Side-chain substitutions in a minibinder against BetI

The surface covered by the binder belonged to BetI, a transcriptional regulator from Gordonia paraffinivorans. It consisted of hydrophobic side chains from several helices, together with charged residues and neighbouring loops. All effects on binding described here, like the structures behind them, came from computational prediction and not from laboratory measurement.

Target sequence: MEKSSTGRSTREALLDAGVELIGARGARQASTRAVEDAAGVPHGSIRHHFGGQAGFLAALVEHVFALDVPAPGESPREAIRRWLGPDRTRTQARYELLLLATRDPELRARMVAGRDRFVARLVDSGLPETEARQLVAAVDGLVLDALLRDKDGTGDAYDPARLFDAFPRA

Starting binder sequence: SAENLSPGQRQLLLIAIYFEALHAGVKALDEEGGKLEGETEEERRERRRRIFRKALEKAKRELKKFYGIPPD

Structure prediction before any mutation:
């Protein structure tokens, strides 16, 4: 459901448009002008609100992590299904930004910080730190693999809980 | 049993156990975490955190026992 158009700032509109364009067309197709056009805002808006493309990309990394937060009452399996289904384009944007981050120290630092905050949330929930880090990495790898293999976007084939089926019972 | 698994296989099992324990936490919030009369937003957050963690810890212990993994 769309939020009220009167309540969405220009800054937010640019971030939403950037994520959608990067996810749908790739980072190369998400020029400053293309994002501004998609958001329906004047030329120069990214420079005004973010100081330029570098600041915009940094803000996009933060925005993508905010979008990945499970909704109230959403289970981890439901979140994975959402990431691979209705939010698939946004999930693709996250990987595009990750690849940009491998060659950009500022984006890399923000990407690591965002992942560390997600791990910290799991630790606060009661997971040991090592297992929390490993779970985040494992789910991330399975989501990436599912983007390549699961053209219907169901996510069912890559539910980490199915590892129980592979282990003999005590 | 867990004793016959390689260290890497054992870690994968632990990860799966914790994934399931997170689901138990979410389920407990759905069943018990509704708003209470007169509760502040901060009080609600704290109570829901306690509910989640209690359910997670219980499920973690039960699943470890089921798979033969020693308690923490």
């Amino acid at each position: 459901m769309e939020k009220s158009s009167t309540g969405r700032s220009t800054r937010e509109a640019l971030l939403d448009a950037g994520v959608e364009l990067i996810g749908a067309r790739g980072a190369r197709q998400a020029s400053t002008r293309a994002v501004e056009d998609a958001a329906g805002v004047p030329h120069g808006s990214i420079r005004h609100h973010f100081g330029g493309q570098a600041g915009f990309l940094a803000a996009l990394v933060e925005h993508v992590f905010a979008l990945d937060v499970p909704a109230p009452g959403e289970s981890p399996r439901e979140a994975i299904r959402r990431w691979l289904g209705p939010d698939r384009t946004r999930t693709q944007a996250r990987y595009e930004l990750l690849l940009l981050a491998t060659r950009d120290p500022e984006l890399r630092a923000r990407m690591v910080a965002g992942r560390d905050r997600f791990v910290a949330r799991l630790v606060d929930s009661g997971l040991p730190e090592t297992e929390a880090r490993q779970l985040v990495a494992a789910v991330d790898g399975l989501v990436l693999d599912a983007l390549l293999r699961d053209k219907d976007g169901t996510g069912d084939a890559y539910d980490p809980a199915r590892l129980f089926d592979a282990f003999p019972r005590a | 049993s867990a004793e016959n698994l390689s260290p890497g296989q054992r870690q994968l099992l632990l990860i799966a156990i914790y994934f399931e324990a997170l689901h138990a936490g979410v389920k407990a919030l759905d069943e018990e975490g509704g708003k209470l009369e007169g509760e502040t937003e901060e009080e609600r957050r704290e109570r829901r955190r306690r509910i989640f963690r209690k359910a997670l810890e219980k499920a973690k212990r039960e699943l470890k026992k089921f798979y033969g993994i020693p308690p923490d």

The 72-residue binder laid two helices against this surface. Below, residues numbered 73 or higher belong to the target, and all others to the binder. Each mutant was made from and compared with the template, meaning the best design up to that point.

1. Carrying Glu20Leu, the binder was predicted to be greatly impaired in binding relative to the template. Glu20, in the first helix, had formed a salt bridge with target Arg77 and rested against Ala161 and Phe164. The mutant could not be placed reliably on the target, plausibly because leucine offered the arginine no charged partner.

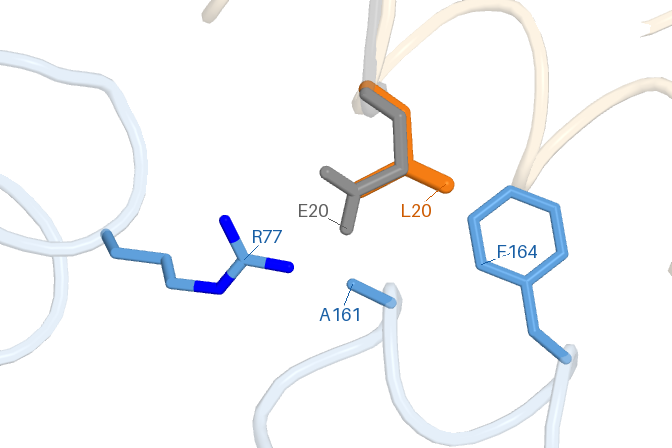
Glu20Leu superposed on the template's pose, with the old side chain gray, the new one orange, and target Arg77, Ala161 and Phe164 blue. The close-ups each come from a single predicted structure, whose polar contacts are dashed; the discussion ignores those that don't recur across predictions.

2. Two substitutions were made, Ile15Glu and Phe66Tyr, and the predicted outcome for binding was a steep decline. Ile15 in the first helix had lain against target Gln134 and Leu135, and Phe66 in the second against Arg169. No dependable complex emerged. A charge beside Leu135 may have been costly, but the two effects could not be separated.

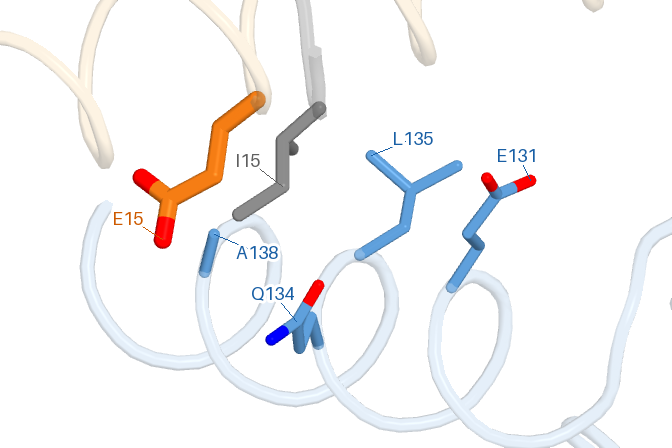
Ile15Glu with target Glu131, Gln134, Leu135 and Ala138.

3. For Leu13Val, the direction of predicted binding was sharply downward. Leu13, in the first helix, had contacted the rings of target Phe164 and Phe167, whereas the mutant had no well-defined position on the target. Valine, being shorter and less suited to a helix, probably could not maintain that packing.

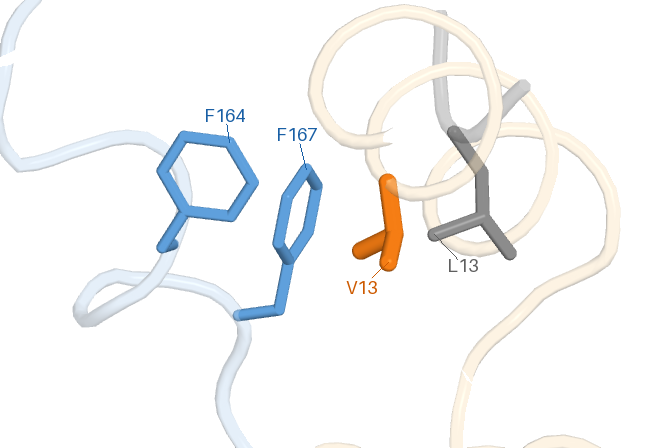
Leu13Val with target Phe164 and Phe167.

4. The effect of Phe19Leu, Arg49Tyr and Phe66Glu on modelled binding was a large reduction. Phe19 had sat among target Pro76, Arg77, Ile80, Leu135, Pro160 and Ala161. In the second helix, Arg49 had formed a salt bridge with Asp124, and Phe66 had met Arg169. Leucine may have underfilled the space left by Phe19, although three substitutions and an uncertain complex left the cause open.

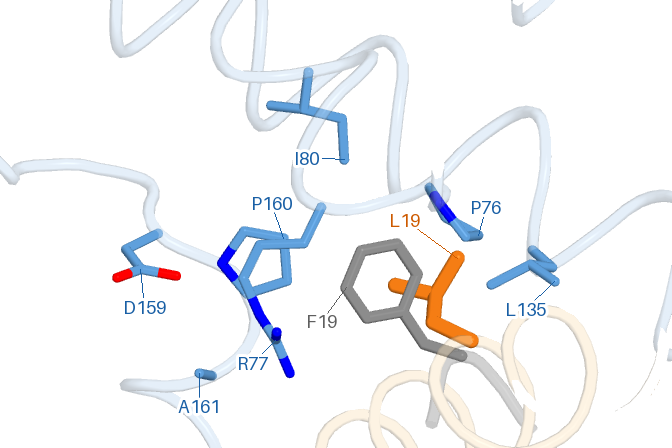
Phe19Leu among target residues including Pro76, Arg77, Ile80, Leu135 and Pro160.

5. The mutant with Glu20Tyr and Arg49Asn was predicted to bind far less strongly than the template. It lacked the charges that had paired with target Arg77 and Asp124, and its placement was unreliable. Losing both salt bridges was a likely explanation, with the share of each unknown.

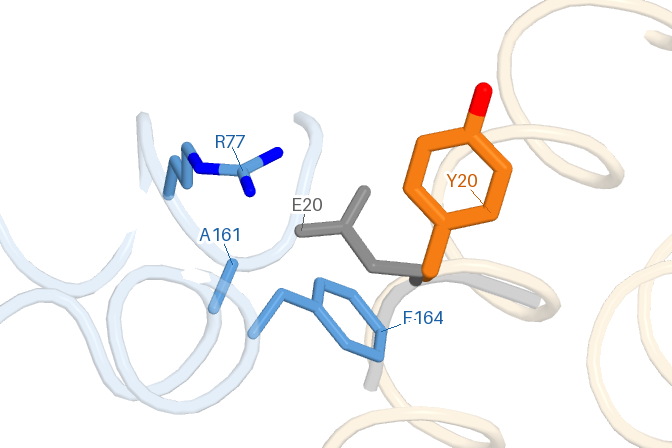
Glu20Tyr superposed on the template's pose, with target Arg77, Ala161 and Phe164.

6. With Tyr18Phe, the binder was severely impaired in computed binding. Tyr18, in the first helix, had leaned on target Leu127, Pro128 and Glu131. Only a hydroxyl group was removed, yet no convincing complex remained. The tyrosine had shown no hydrogen bond to the target, so the contacts did not explain the result.

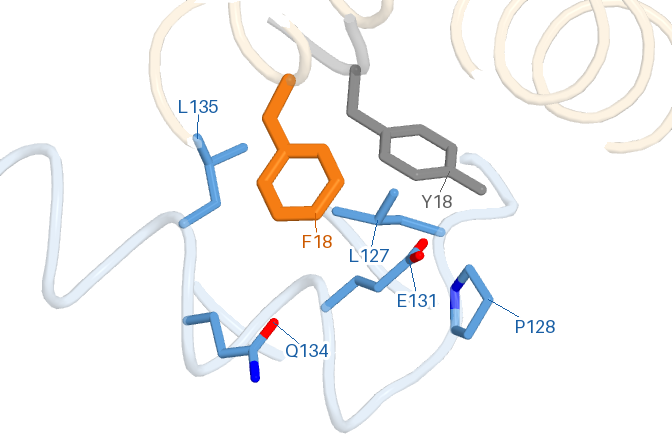
Tyr18Phe with target Leu127, Pro128, Glu131, Gln134 and Leu135.

7. The binder received Leu5Phe and Leu56Glu, and the outcome was a large decline in predicted binding. Leu5, in a loop, had touched target Phe167, while Leu56, in the second helix, had covered Ser125 and Gly126. The mutant's position was uncertain. Repulsion between the new glutamate and target Glu131 was one possible cause, and crowding by the new ring another.

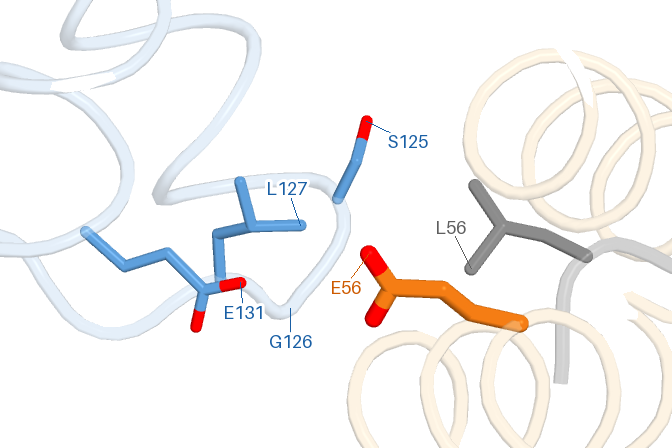
Leu56Glu with target Ser125, Gly126, Leu127 and Glu131.

8. Ala16Ile sent modelled binding steeply downward. The methyl group of Ala16, in the first helix, had fitted against target Leu163 and Phe164. Isoleucine, which branches close to the backbone, may have been too bulky there, though there was no trustworthy complex in which to check. The starting design remained the template.

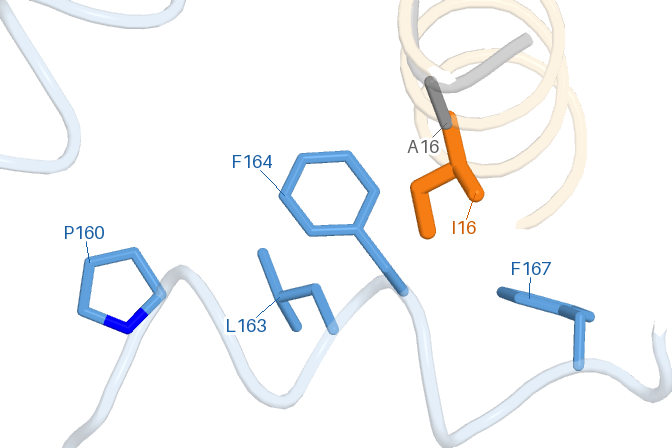
Ala16Ile with target Pro160, Leu163, Phe164 and Phe167.

9. The effect of Asp30Glu and Leu56Tyr on predicted binding, judged against the template, was an improvement. Asp30, in the first helix, had made no consistent contact, and Glu30 only grazed target Gly73. Whereas Leu56 had covered Ser125 and Gly126, Tyr56 lay against Leu127 and Pro128 and hydrogen-bonded to Glu131. Elsewhere, Gln11 lost its bond to Glu131, Ile15 shifted from Gln134 and Leu135 to Ala138, and Val26 reached Pro76. The tyrosine, offering both a ring and a hydroxyl, seemed the likelier contributor but was not tested alone. Both substitutions entered the template.

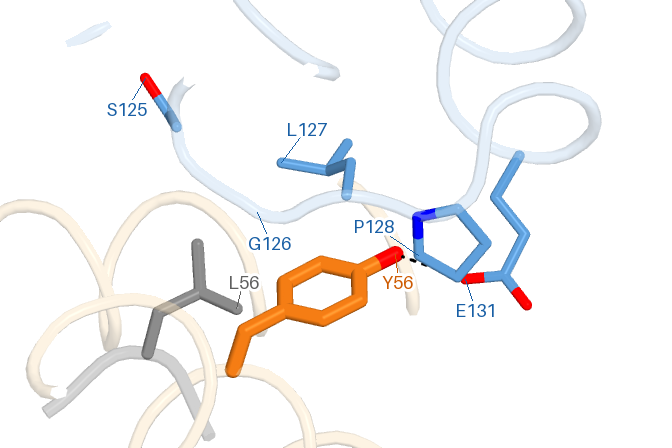
Leu56Tyr with target Ser125, Gly126, Leu127, Pro128 and Glu131.

10. The Glu20Leu mutant of this new template was expected to bind far less strongly than its parent. Glu20 had come close to the like charge of target Asp159 while keeping its salt bridge to Arg77. Leucine again left the binder without a reliable placement, suggesting that the bridge outweighed any repulsion.

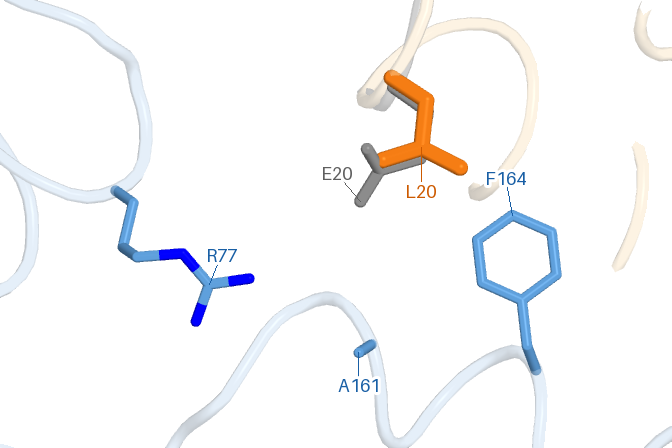
Glu20Leu with target Arg77, Ala161 and Phe164.

11. Carrying His23Glu, the binder was improved in predicted binding. His23, in the first helix, had packed against target Pro76 and Arg77 and hydrogen-bonded to the arginine's backbone and side chain. Glu23 preserved the packing and the backbone bond and formed a salt bridge with Arg77, while Tyr18 gained contact with Leu135. A second carboxylate beside the arginine probably accounted for the gain. This mutant became the template.

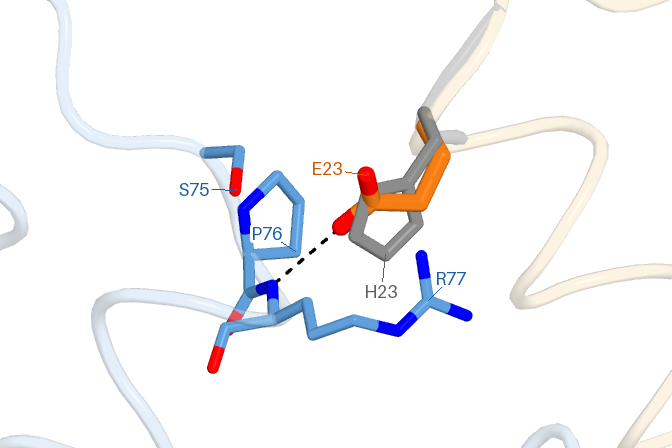
His23Glu with target Ser75, Pro76 and Arg77.

12. Tyr18Phe was introduced into the current template, and the outcome for computed binding was essentially no change. Either ring rested on target Glu131 and Leu135, so the hydroxyl appeared dispensable here. The contrast with mutant 6 suggested that the intervening substitutions had made the interface more tolerant. Tyr18 was retained.

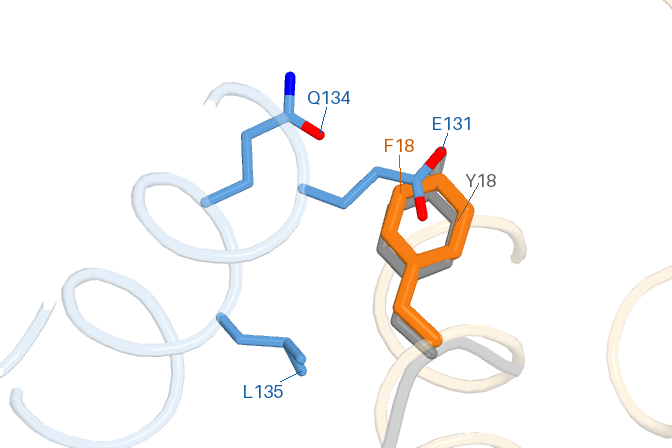
Tyr18Phe with target Glu131, Gln134 and Leu135.

13. With Leu12Tyr, predicted binding moved in no clear direction. Leu12, in the first helix, had contacted target Phe167, whereas tyrosine met Leu163. Binder Phe66 gained contact with Ala170, and Gln9 lost contact with Phe167. These exchanges apparently balanced, and the template was kept.

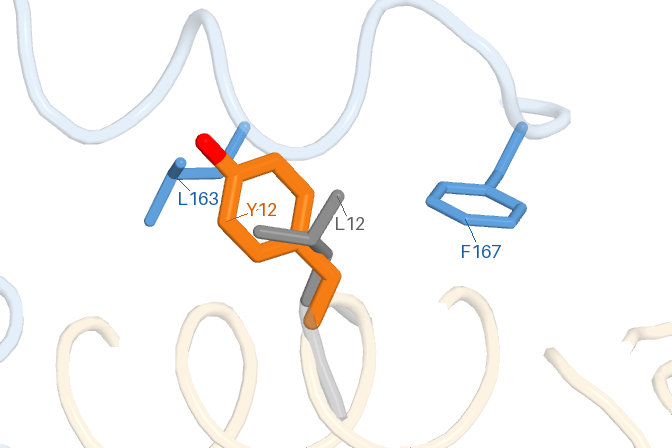
Leu12Tyr with target Leu163 and Phe167.

14. The joint effect of Ala16Leu, Phe52Tyr and Tyr67Phe on modelled binding was a reduction. Leu16 added target Pro160 and Phe167 to alanine's contacts. In the second helix, Tyr52 hydrogen-bonded to the backbone of Ser125 but gave up the packing of Phe52 against Gly126 and Leu127, while Phe67 still met Phe164 and Phe167. Contacts also shifted along the first helix, where Ile15 left Ala138 and Tyr18 left Leu135. Extra bulk at position 16 may have displaced that helix, but no single cause was isolated. The substitutions were discarded.

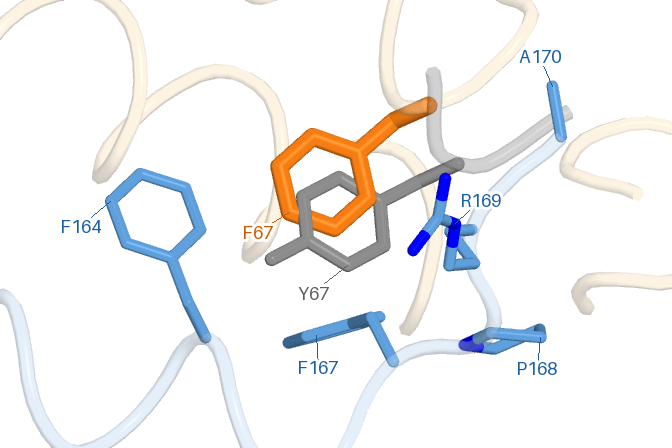
Tyr67Phe with target Phe164, Phe167, Pro168, Arg169 and Ala170.

15. The mutant with Leu12Met and Leu22Ser was predicted to bind less strongly than the template. Met12 reached target Pro160, Leu163 and Phe164 as well as Phe167. Further along the helix, however, Leu22 had touched Pro76, Leu122 and Leu135, and serine kept only Pro76. The salt bridge from Glu20 to Arg77 also disappeared, along with some packing by Ala16 and Ile17. The small, polar serine probably left a hydrophobic hollow unfilled, and neither substitution was kept.

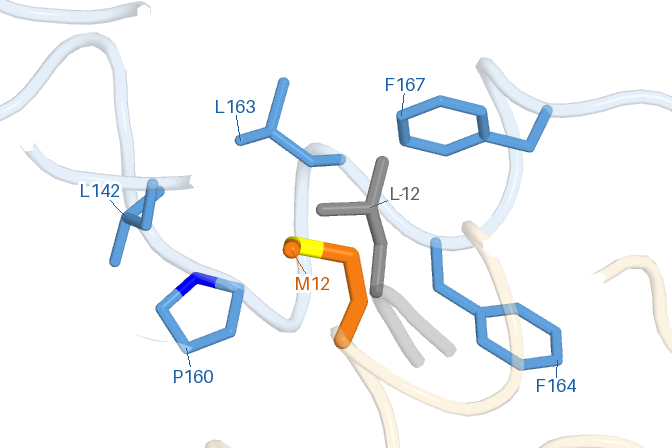
Leu12Met, with the template superposed on the mutant's pose, beside target Leu142, Pro160, Leu163, Phe164 and Phe167.

16. Bearing Leu12Trp, Glu30Lys and Phe66Glu, the binder was improved in computed binding. Trp12 exchanged leucine's contact with target Phe167 for Ala138, Leu142 and Leu163, a hydrophobic patch suited to a broad ring. Lys30 stayed against Gly73 and added a hydrogen bond to its backbone. Glu66 remained against Arg169, now with a salt bridge, and made a backbone-to-backbone hydrogen bond with Ala170. Ile15 also regained Gln134 and Leu135, and Tyr67 reached Pro168. Any of the three substitutions could have helped, and all were carried forward.

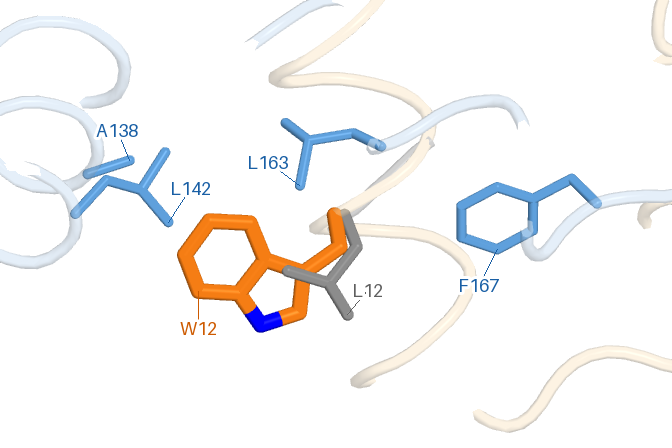
Leu12Trp with target Ala138, Leu142, Leu163 and Phe167.

17. Tyr18Asp and Leu22Asp were introduced together, and the predicted outcome for binding was a severe decline. Tyr18 had lain against target Glu131 and Leu135, and Leu22 against Pro76, Leu122 and Leu135. No credible complex was obtained, presumably because two short, charged side chains now faced a largely hydrophobic surface with an acidic edge. The template stood.

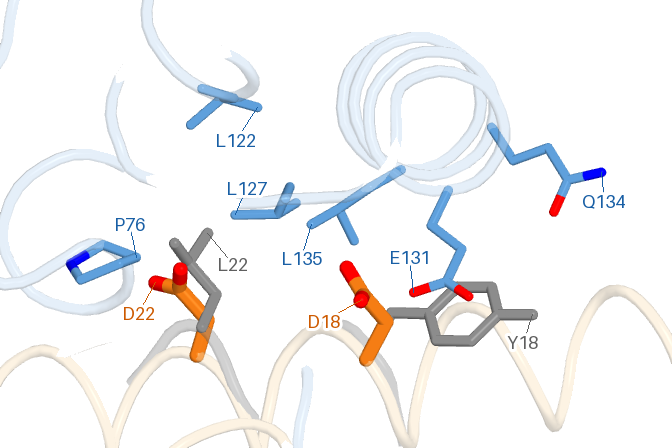
Tyr18Asp and Leu22Asp superposed on the template's pose, with target Pro76, Leu122, Leu127, Glu131, Gln134 and Leu135.

18. For Ile15Arg with Arg53Ala, the direction of predicted binding was downward. Ile15 had contacted target Gln134, Leu135 and Ala138, of which arginine retained only Ala138. Arg53, in the second helix, had hydrogen-bonded to the backbone of Gly126 and rested on Gly126 and Pro128, whereas alanine made no lasting contact. Phe19 gained Val139, but Trp12 lost Leu142. Losses at either substituted position could have been responsible, and the mutant was set aside.

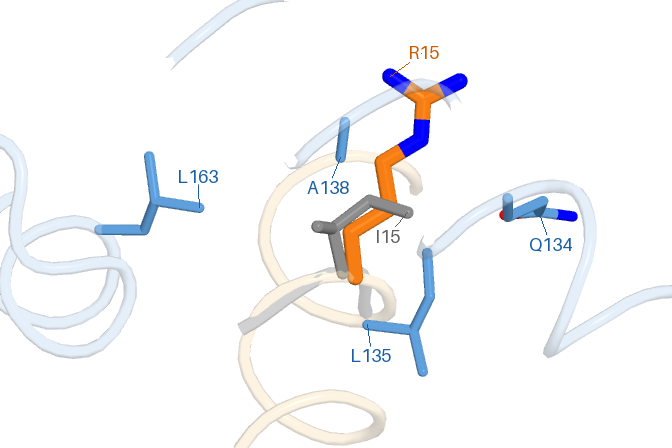
Ile15Arg with target Gln134, Leu135, Ala138 and Leu163.

The best design overall was mutant 16, which differed from the start by Leu12Trp, His23Glu, Asp30Lys, Leu56Tyr and Phe66Glu. Its predicted binding was far better than that of the starting design, and its interface was modelled with confidence.

Final binder sequence: SAENLSPGQRQWLLIAIYFEALEAGVKALKEEGGKLEGETEEERRERRRRIFRKAYEKAKRELKKEYGIPPD

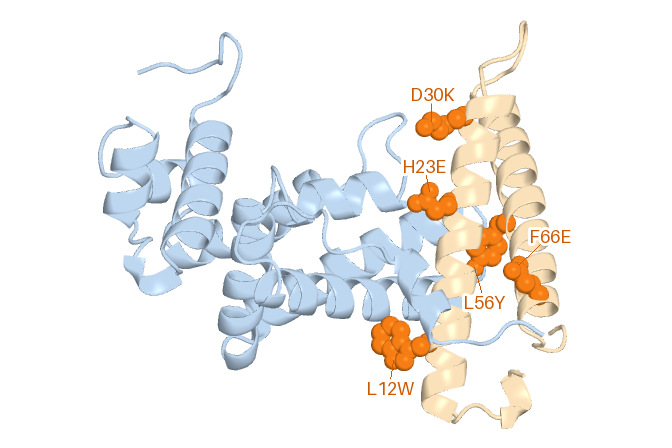
The whole final complex, with the target pale blue, the binder pale orange, and the side chains that differ from the start as orange spheres.

Against this target, the predictions favored a hydrophobic face on the binder's first helix. Leu13 and a small Ala16 lay against target Phe164, while Ile15, an aromatic ring at position 18, Phe19 and Leu22 surrounded target Leu135. Acidic side chains were favored at positions 20 and 23, beside target Arg77, and each of these preferences was supported by a single substitution. On the second helix, the favored design kept Phe52 and Arg53 against the target loop around Gly126. Other features were favored only as parts of combinations: Trp12 reaching target Leu142, Lys30 at Gly73, Tyr56 at Glu131 and Glu66 at Arg169. The predictions argued against removing the charge at position 20, shortening Leu13 or placing isoleucine at position 16. Less directly, because the evidence came from combined substitutions, they also argued against shrinking Phe19, putting a charge at position 15 or 18, or making position 22 polar.